Designing a nanobody against NUDT5

How does a protein grip a surface where greasy side chains and exposed backbone lie beside charged groups? Covering the greasy parts can pay, but polar groups that lose their water need new partners. This is the problem posed by our target, Nudix-type motif 5 (NUDT5), and the binder is a 124-residue nanobody.

Target sequence: NSAADGVGIIALLKRTLHKDCVVLVKQFRPPMGCHTLEFPAGLIDDNESAETAALRELKEETGYKGEVVGVTPVTCLDPGLSNCTTNIVMVNINGDDIENINPTQQLGKISDMNNAAVMYQSIIVLSLCL

Starting nanobody: QVQLQESGGGLVQTGGSLRLSCKASGRTSLISLMAWSRQAPGKQREFVASIRVGDGATYYSGSVKGRFTVSRDNAKETVYLQMNDLKPEDSAVYYCAAEITLSALGLPHYVTYWGRGTQVTVSS

Folding the sequences together gives this model.
């Protein structure tokens, strides 16, 4: 039972009378001062399944509520770039669901000031229609 | 998760030096890059310097190159910013950042953790 460090999310946005779209994010990387195009993704929290982490990260980064349709264990090796392993989680988003009509991101967290690091994200949501 | 604690800020005269430290704790084995950024009042946060964990490669913004040096103590999970020849325009809150890189189907995804910042004030 080898748990991955994080999840990567392949999320399909499905809407009546529209082609399916893959949800991507454009993230500004403050430590390097550039933007990257990424799949939604994030670390798996303690005592959290890959499925739960994927749905949580998707909601936080894009505002969409999805349903998991599959999980694929993947160890991705990017020489020199990544120290982390990821599960790939496939998610369907019902774009006709009222919760998904005007999705609202939940970016940024503030911890107790005594000993906390503060995580900030600046993410722009994109859809790539197939 | 990753927590970051900066120290070493303060008041210094033009031409002086300061050394900032940032200690990382938590899931530090996942960190791929550590960096310093700064933010002056009314301005956007800007990149200062970074160091890649894997090979130690360093990168500097043009405004600090030759005056600032970033370094890392691997054993202590600590990154340093040595700031020499300080100028009033270097006055800012300096933030430490740690970046974790995830890879999904050949595309990277970056997760950035920030410290609370430490004030550096350079007087005339």
């Amino acid at each position: 039972n080898s748990a991955a460090d994080g999840v990567g999310i392949i999320a399909l946005l499905k809407r009546t009378l529209h082609k399916d779209c893959v949800v991507l994010v454009k993230q500004f990387r403050p430590p390097m001062g550039c933007h990257t195009l990424e799949f939604p993704a994030g670390l798996i929290d303690d005592n959290e399944s890959a499925e739960t982490a994927a749905l949580r990260e998707l909601k936080e980064e894009t505002g969409y509520k999805g349903e998991v349709v599959g999980v694929t264990p993947v160890t991705c090796l990017d020489p020199g770039l990544s120290n982390c392993t990821t599960n790939i989680v496939m998610v369907n988003i019902n774009g006709d669901d009222i919760e998904n009509i005007n999705p609202t991101q939940q970016l940024g967290k503030i911890s107790d000031m005594n000993n906390a690091a503060v995580m900030y994200q600046s993410i722009i949501v994109l859809s790539l229609c197939l | 998760q990753v927590q970051l604690q900066e120290s070493g800020g303060g008041l210094v005269q033009t031409g002086g030096s300061l050394r900032l430290s940032c200690k990382a704790s938590g899931r530090t084995s996942l960190i791929s890059l550590m960096a310093w950024s700064r933010q002056a009042p009314g301005k956007q946060r800007e990149f200062v310097a970074s160091i890649r964990v894997g090979d130690g490669a360093t990168y500097y913004s043009g405004s600090v190159k030759g005056r600032f040096t970033v370094s890392r103590d691997n054993a202590k999970e600590t990154v340093y910013l040595q700031m020499n020849d300080l100028k009033p325009e270097d006055s800012a809150v300096y933030y430490c950042a740690a970046e974790i890189t995830l890879s999904a189907l050949g595309l990277p995804h970056y997760v950035t953790y920030w410290g609370r910042g430490t004030q550096v004030t350079v007087s005339s």

All structures and binding outcomes here come from a structure prediction model, not from measurement. Numbering is sequential along each chain rather than by an antibody scheme. Each design adds one mutation to the parent sequence, the best binder so far, which stays unless a mutation is carried forward.

What's the binding verdict on serine 50 to aspartate, in CDR2? Prediction: indifferent, with no real change. Serine grazes the target's Pro31 and Met32, and aspartate only Pro31. Such a peripheral position can probably tolerate a charge.

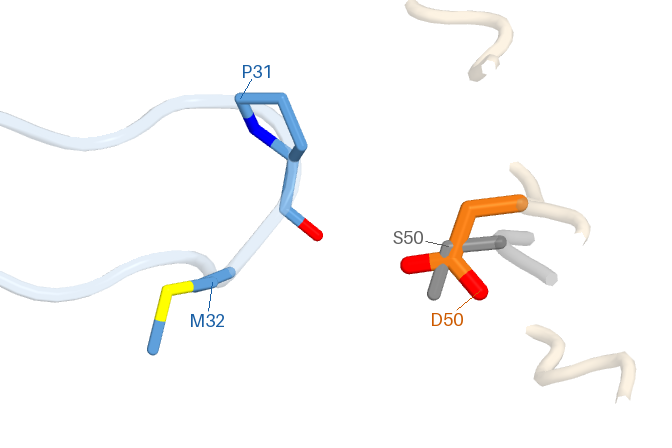
Serine 50 to aspartate, with the old side chain gray, the new one orange and the target's Pro31 and Met32 blue. Here and below, any dashes link polar atoms that lie close in one sampled model; only those that persist from model to model count as bonds in the text.

Does histidine 109 to phenylalanine, in CDR3, weaken binding? Prediction: no, it strengthens it greatly. Histidine hydrogen-bonds to the target's Glu38 and Glu61 and the backbone of Phe39 and Ala41. Phenylalanine gives up those bonds and settles against Gly8, Phe39 and Ile88 as the nanobody repositions. Burying a nonpolar side chain there seems to outweigh the loss. The mutation is carried forward.

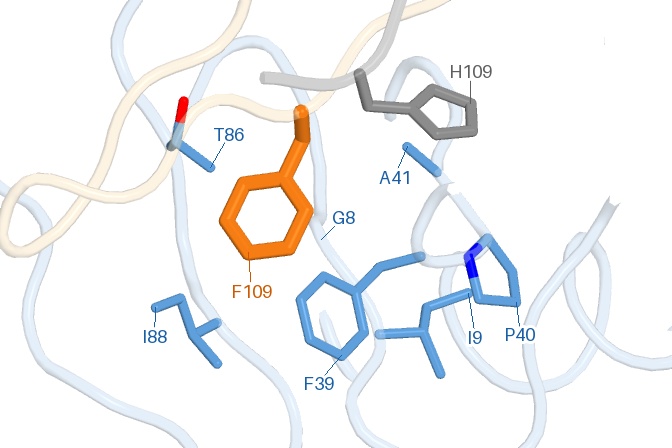
Histidine 109 to phenylalanine, with the target's Gly8, Phe39, Ala41 and Ile88.

Would threonine 101 to tyrosine, in CDR3, hurt how this binder sticks? Prediction: no, likely no real effect. Both residues hydrogen-bond through their backbone to the target's Ser82, and the ring finds no additional partner.

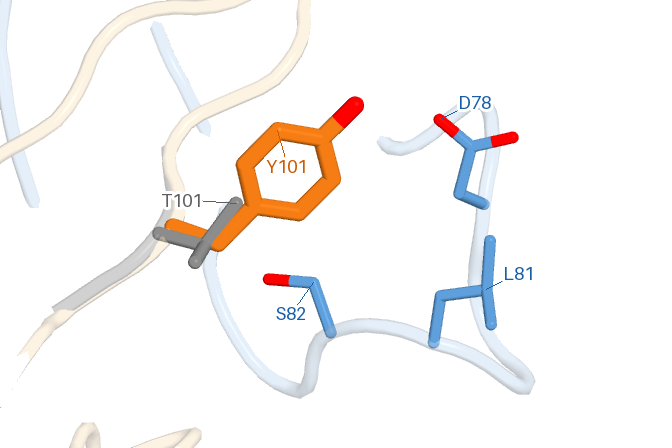
Threonine 101 to tyrosine, with the target's Leu81 and Ser82.

Could you say whether the binder attaches better after alanine 104 to leucine, in CDR3? Prediction: no, it attaches less well. Alanine rests against the target's Thr86 and Ile88, while leucine keeps Ile88 but trades Thr86 for Thr75. The larger side chain may be too bulky to sit as close.

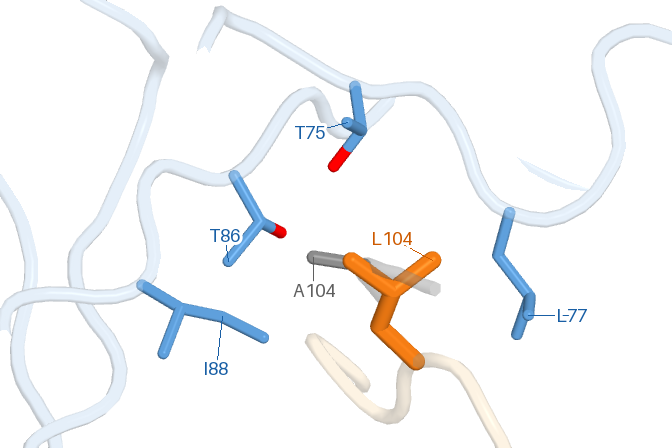
Alanine 104 to leucine, with the target's Thr75, Thr86 and Ile88.

What's the verdict on leucine 102 to isoleucine, in CDR3? Prediction: unfavorable, with much weaker binding. Leucine touches the target's Gly6, Cys84 and Thr86. Isoleucine loses Gly6, the nanobody shifts, and its Ser103 loses a backbone hydrogen bond to Thr86. These side chains are isomers, so branching nearer the backbone probably spoils a close fit.

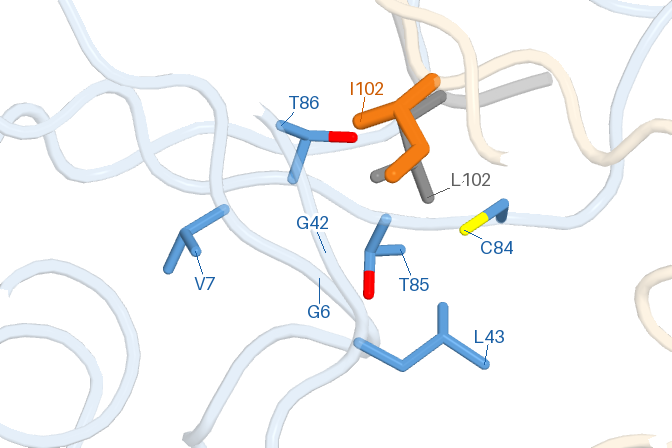
Leucine 102 to isoleucine, with the target's Gly6, Cys84 and Thr86.

Does leucine 107 to serine, in CDR3, weaken binding? Prediction: yes, it does. Leucine only brushes the target's Ile88, and serine makes no lasting contact. A small polar residue may leave this nonpolar edge uncovered or support the loop less well.

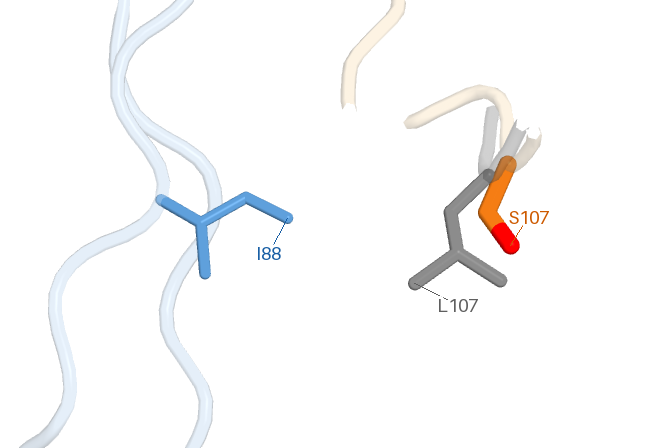
Leucine 107 to serine, with the target's Ile88.

Would glutamate 99 to phenylalanine, in CDR3, hurt the binder's hold? Prediction: yes, it should. Glutamate forms a salt bridge with the target's Arg29 and touches Pro31. Phenylalanine lies against Arg29, Pro30 and Pro31 but cannot pair with the charge, which probably matters more. The binder's Ala97 and Thr112 also lose contact with Pro30.

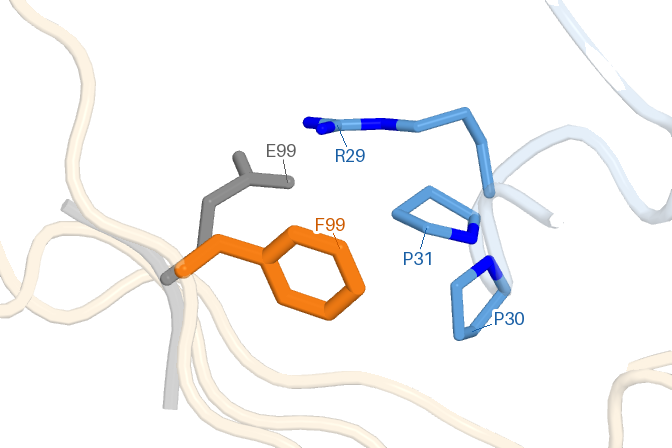
Glutamate 99 to phenylalanine, with the target's Arg29, Pro30 and Pro31.

Does the binder attach better after leucine 107 to tyrosine? Prediction: no, about as before. Tyrosine leans on the target's Phe39 instead of brushing Ile88. Taken with the serine result, this suggests that the position needs some hydrophobic bulk but no exact shape.

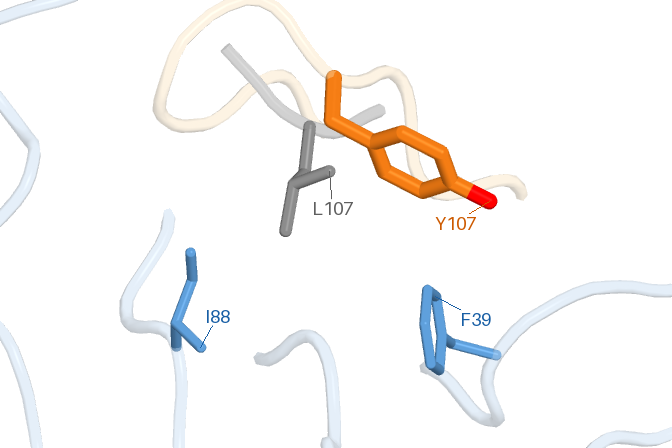
Leucine 107 to tyrosine, with the target's Phe39 and Ile88.

What's the verdict on isoleucine 100 to methionine, in CDR3? Prediction: unfavorable, with weaker binding. Both residues meet the target's Leu43, and the binder's Tyr113 even gains contact with the target's Met119, so the contacts do not explain the loss. Methionine's greater flexibility may carry a cost.

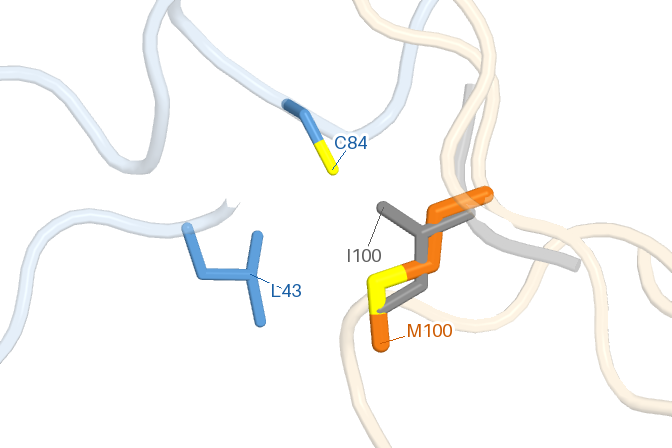
Isoleucine 100 to methionine, with the target's Leu43 and Cys84.

Does leucine 105 to alanine, in CDR3, weaken binding? Prediction: no, binding looks unaffected. Leucine rests on the target's Ile88, which alanine hardly reaches, so this contact appears to contribute little.

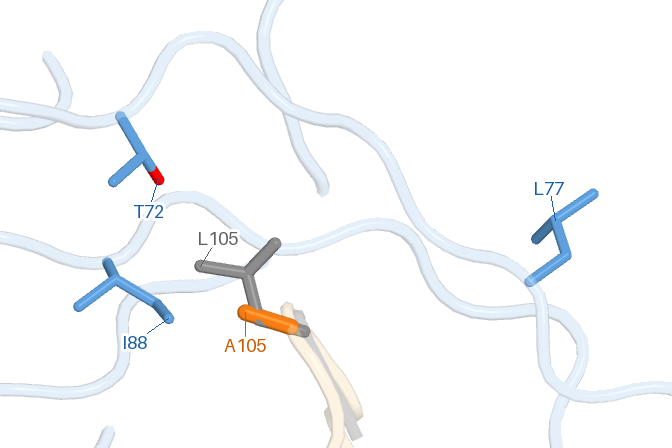
Leucine 105 to alanine, with the target's Leu77 and Ile88.

Would leucine 30 to proline, in CDR1, hurt how the binder sticks? Prediction: yes, it should. Leucine covers the target's Asp5, Leu43 and Cys84, whereas proline only skims the last two. The nanobody moves, its Arg27 leaves Leu43, and its Thr101 loses the bond to Ser82. Proline's constrained backbone may distort the loop.

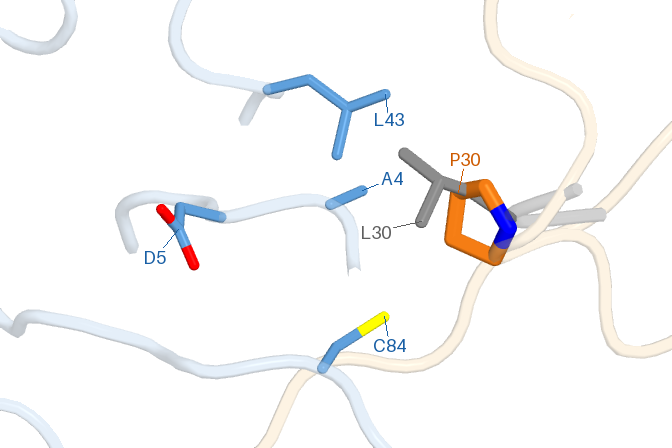
Leucine 30 to proline, with the target's Asp5, Leu43 and Cys84.

Can you say whether the binder attaches better after serine 103 to glycine, in CDR3? Prediction: no, about as before. Serine's backbone hydrogen bond to the target's Thr86 gives way to one between the backbones of glycine and the target's Leu77. One may simply compensate for the other.

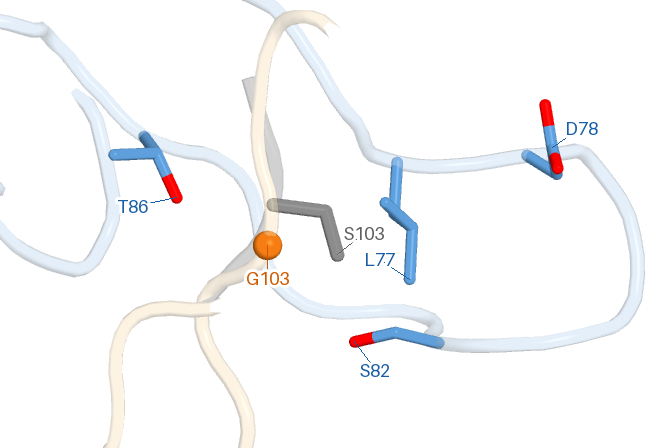
Serine 103 to glycine, with the target's Leu77 and Thr86.

What's the verdict on phenylalanine 109 to leucine? Prediction: indifferent, with no real change. Leucine keeps the target's Phe39 but loses Gly8 and Ile88, and the binder's Tyr110 parts from Glu38. In this parent sequence, a smaller hydrophobic residue seems sufficient.

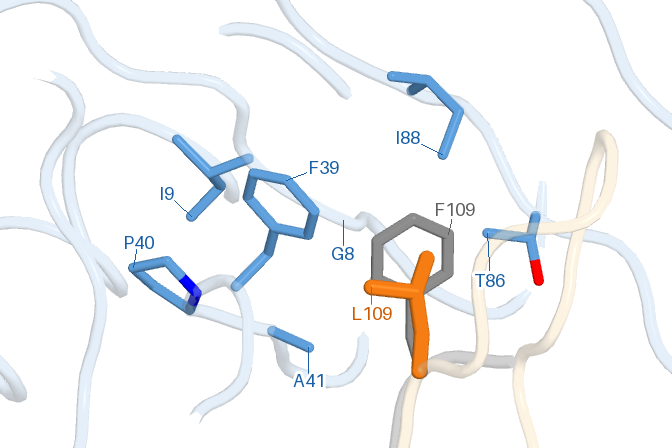
Phenylalanine 109 to leucine, with the target's Gly8, Phe39 and Ile88.

Does leucine 30 to valine weaken binding? Prediction: no, it strengthens it. Valine touches the same target residues, Asp5, Leu43 and Cys84, so the contacts alone give no reason. It may fill the space more neatly than leucine without proline's constraint on the backbone. The mutation is carried forward.

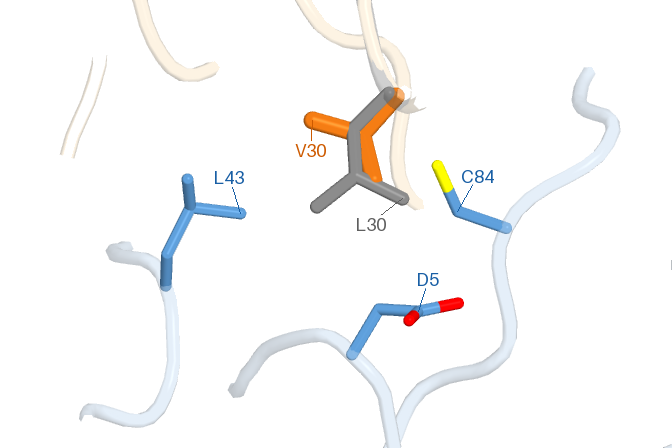
Leucine 30 to valine, with the target's Asp5, Leu43 and Cys84.

With the binder's Val30 in place, would phenylalanine 109 to leucine hurt? Prediction: yes, severely. Leucine again keeps only the target's Phe39, but now the nanobody shifts, pulling its Val30 from Asp5 and its Leu105 from Ile88. The ring's wider reach may steady the interface in this background. A mutation tolerated in one parent sequence need not be tolerated in another.

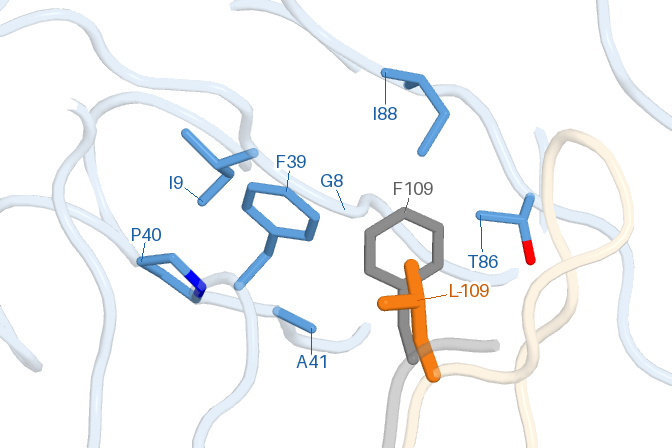
Phenylalanine 109 to leucine in the Val30 binder, with the target's Gly8, Phe39 and Ile88.

Does the binder attach better after tyrosine 110 to glutamine, in CDR3? Prediction: no, it attaches far less well. Both residues contact the target's Arg29 and Glu38, so a change of partners cannot explain it. A flat aromatic ring may lie against arginine's charged group better than a flexible amide does.

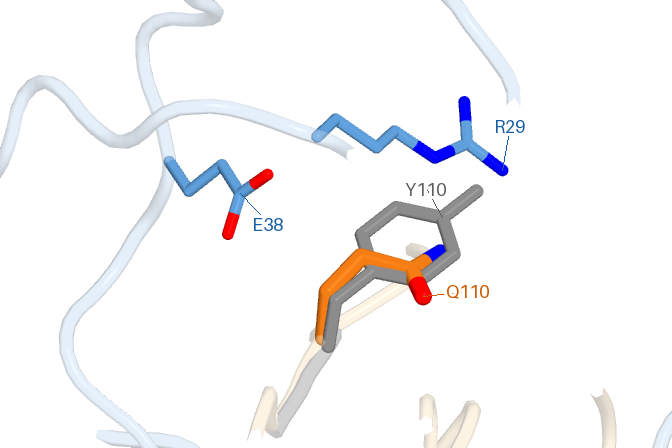
Tyrosine 110 to glutamine, with the target's Arg29 and Glu38.

What's the verdict on threonine 101 to asparagine? Prediction: favorable, with stronger binding. In this parent sequence, threonine only grazes the target's Cys84, while asparagine nestles against Ser82 and hydrogen-bonds to it through its backbone. The nanobody resettles, its Leu102 replacing Ser103 as the backbone partner of Thr86, its Leu105 reaching Thr75 and its Phe109 reaching Ala41. Tyrosine also bonded to Ser82, without benefit, so the gain may come from the loop's new fit. The mutation is carried forward.

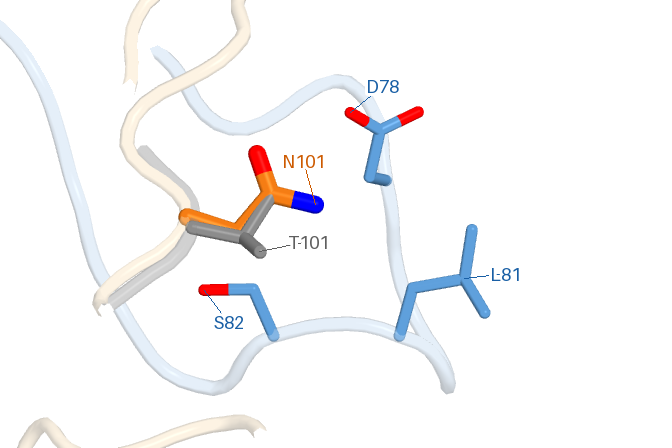
Threonine 101 to asparagine, with the target's Leu81 and Ser82.

The best design overall combines Val30, Asn101 and Phe109. It has a confidently modelled interface and is predicted to bind far better than the starting nanobody.

Final nanobody: QVQLQESGGGLVQTGGSLRLSCKASGRTSVISLMAWSRQAPGKQREFVASIRVGDGATYYSGSVKGRFTVSRDNAKETVYLQMNDLKPEDSAVYYCAAEINLSALGLPFYVTYWGRGTQVTVSS

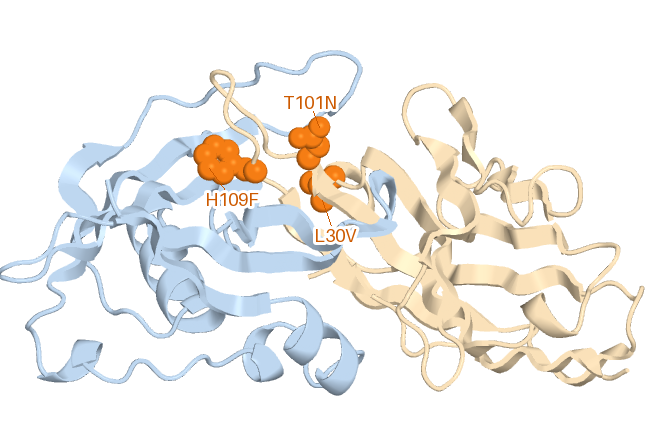
The final complex, with the target pale blue, the binder pale orange and the mutated side chains as orange spheres.

So what does this target want? The predictions favor an interface carried mainly by CDR3, with phenylalanine at binder position 109 against the target's Gly8, Phe39 and Ile88, and leucine at 102 against Gly6 and Cys84. Beside the target's Arg29, they favor glutamate at 99 and an aromatic tyrosine at 110. Branched hydrophobic residues, valine at 30 and isoleucine at 100, suit the target's Leu43, and asparagine at 101 suits Ser82. Binder position 104 does better small and 107 bulky, while 50, 103 and 105 tolerate the changes tried.

The same predictions argue against proline at 30, serine at 107, and giving up the charge at 99 or the rings at 109 and 110. They also warn against treating hydrophobic residues as interchangeable, since isoleucine at 102, methionine at 100 and leucine at 104 all weaken modelled binding.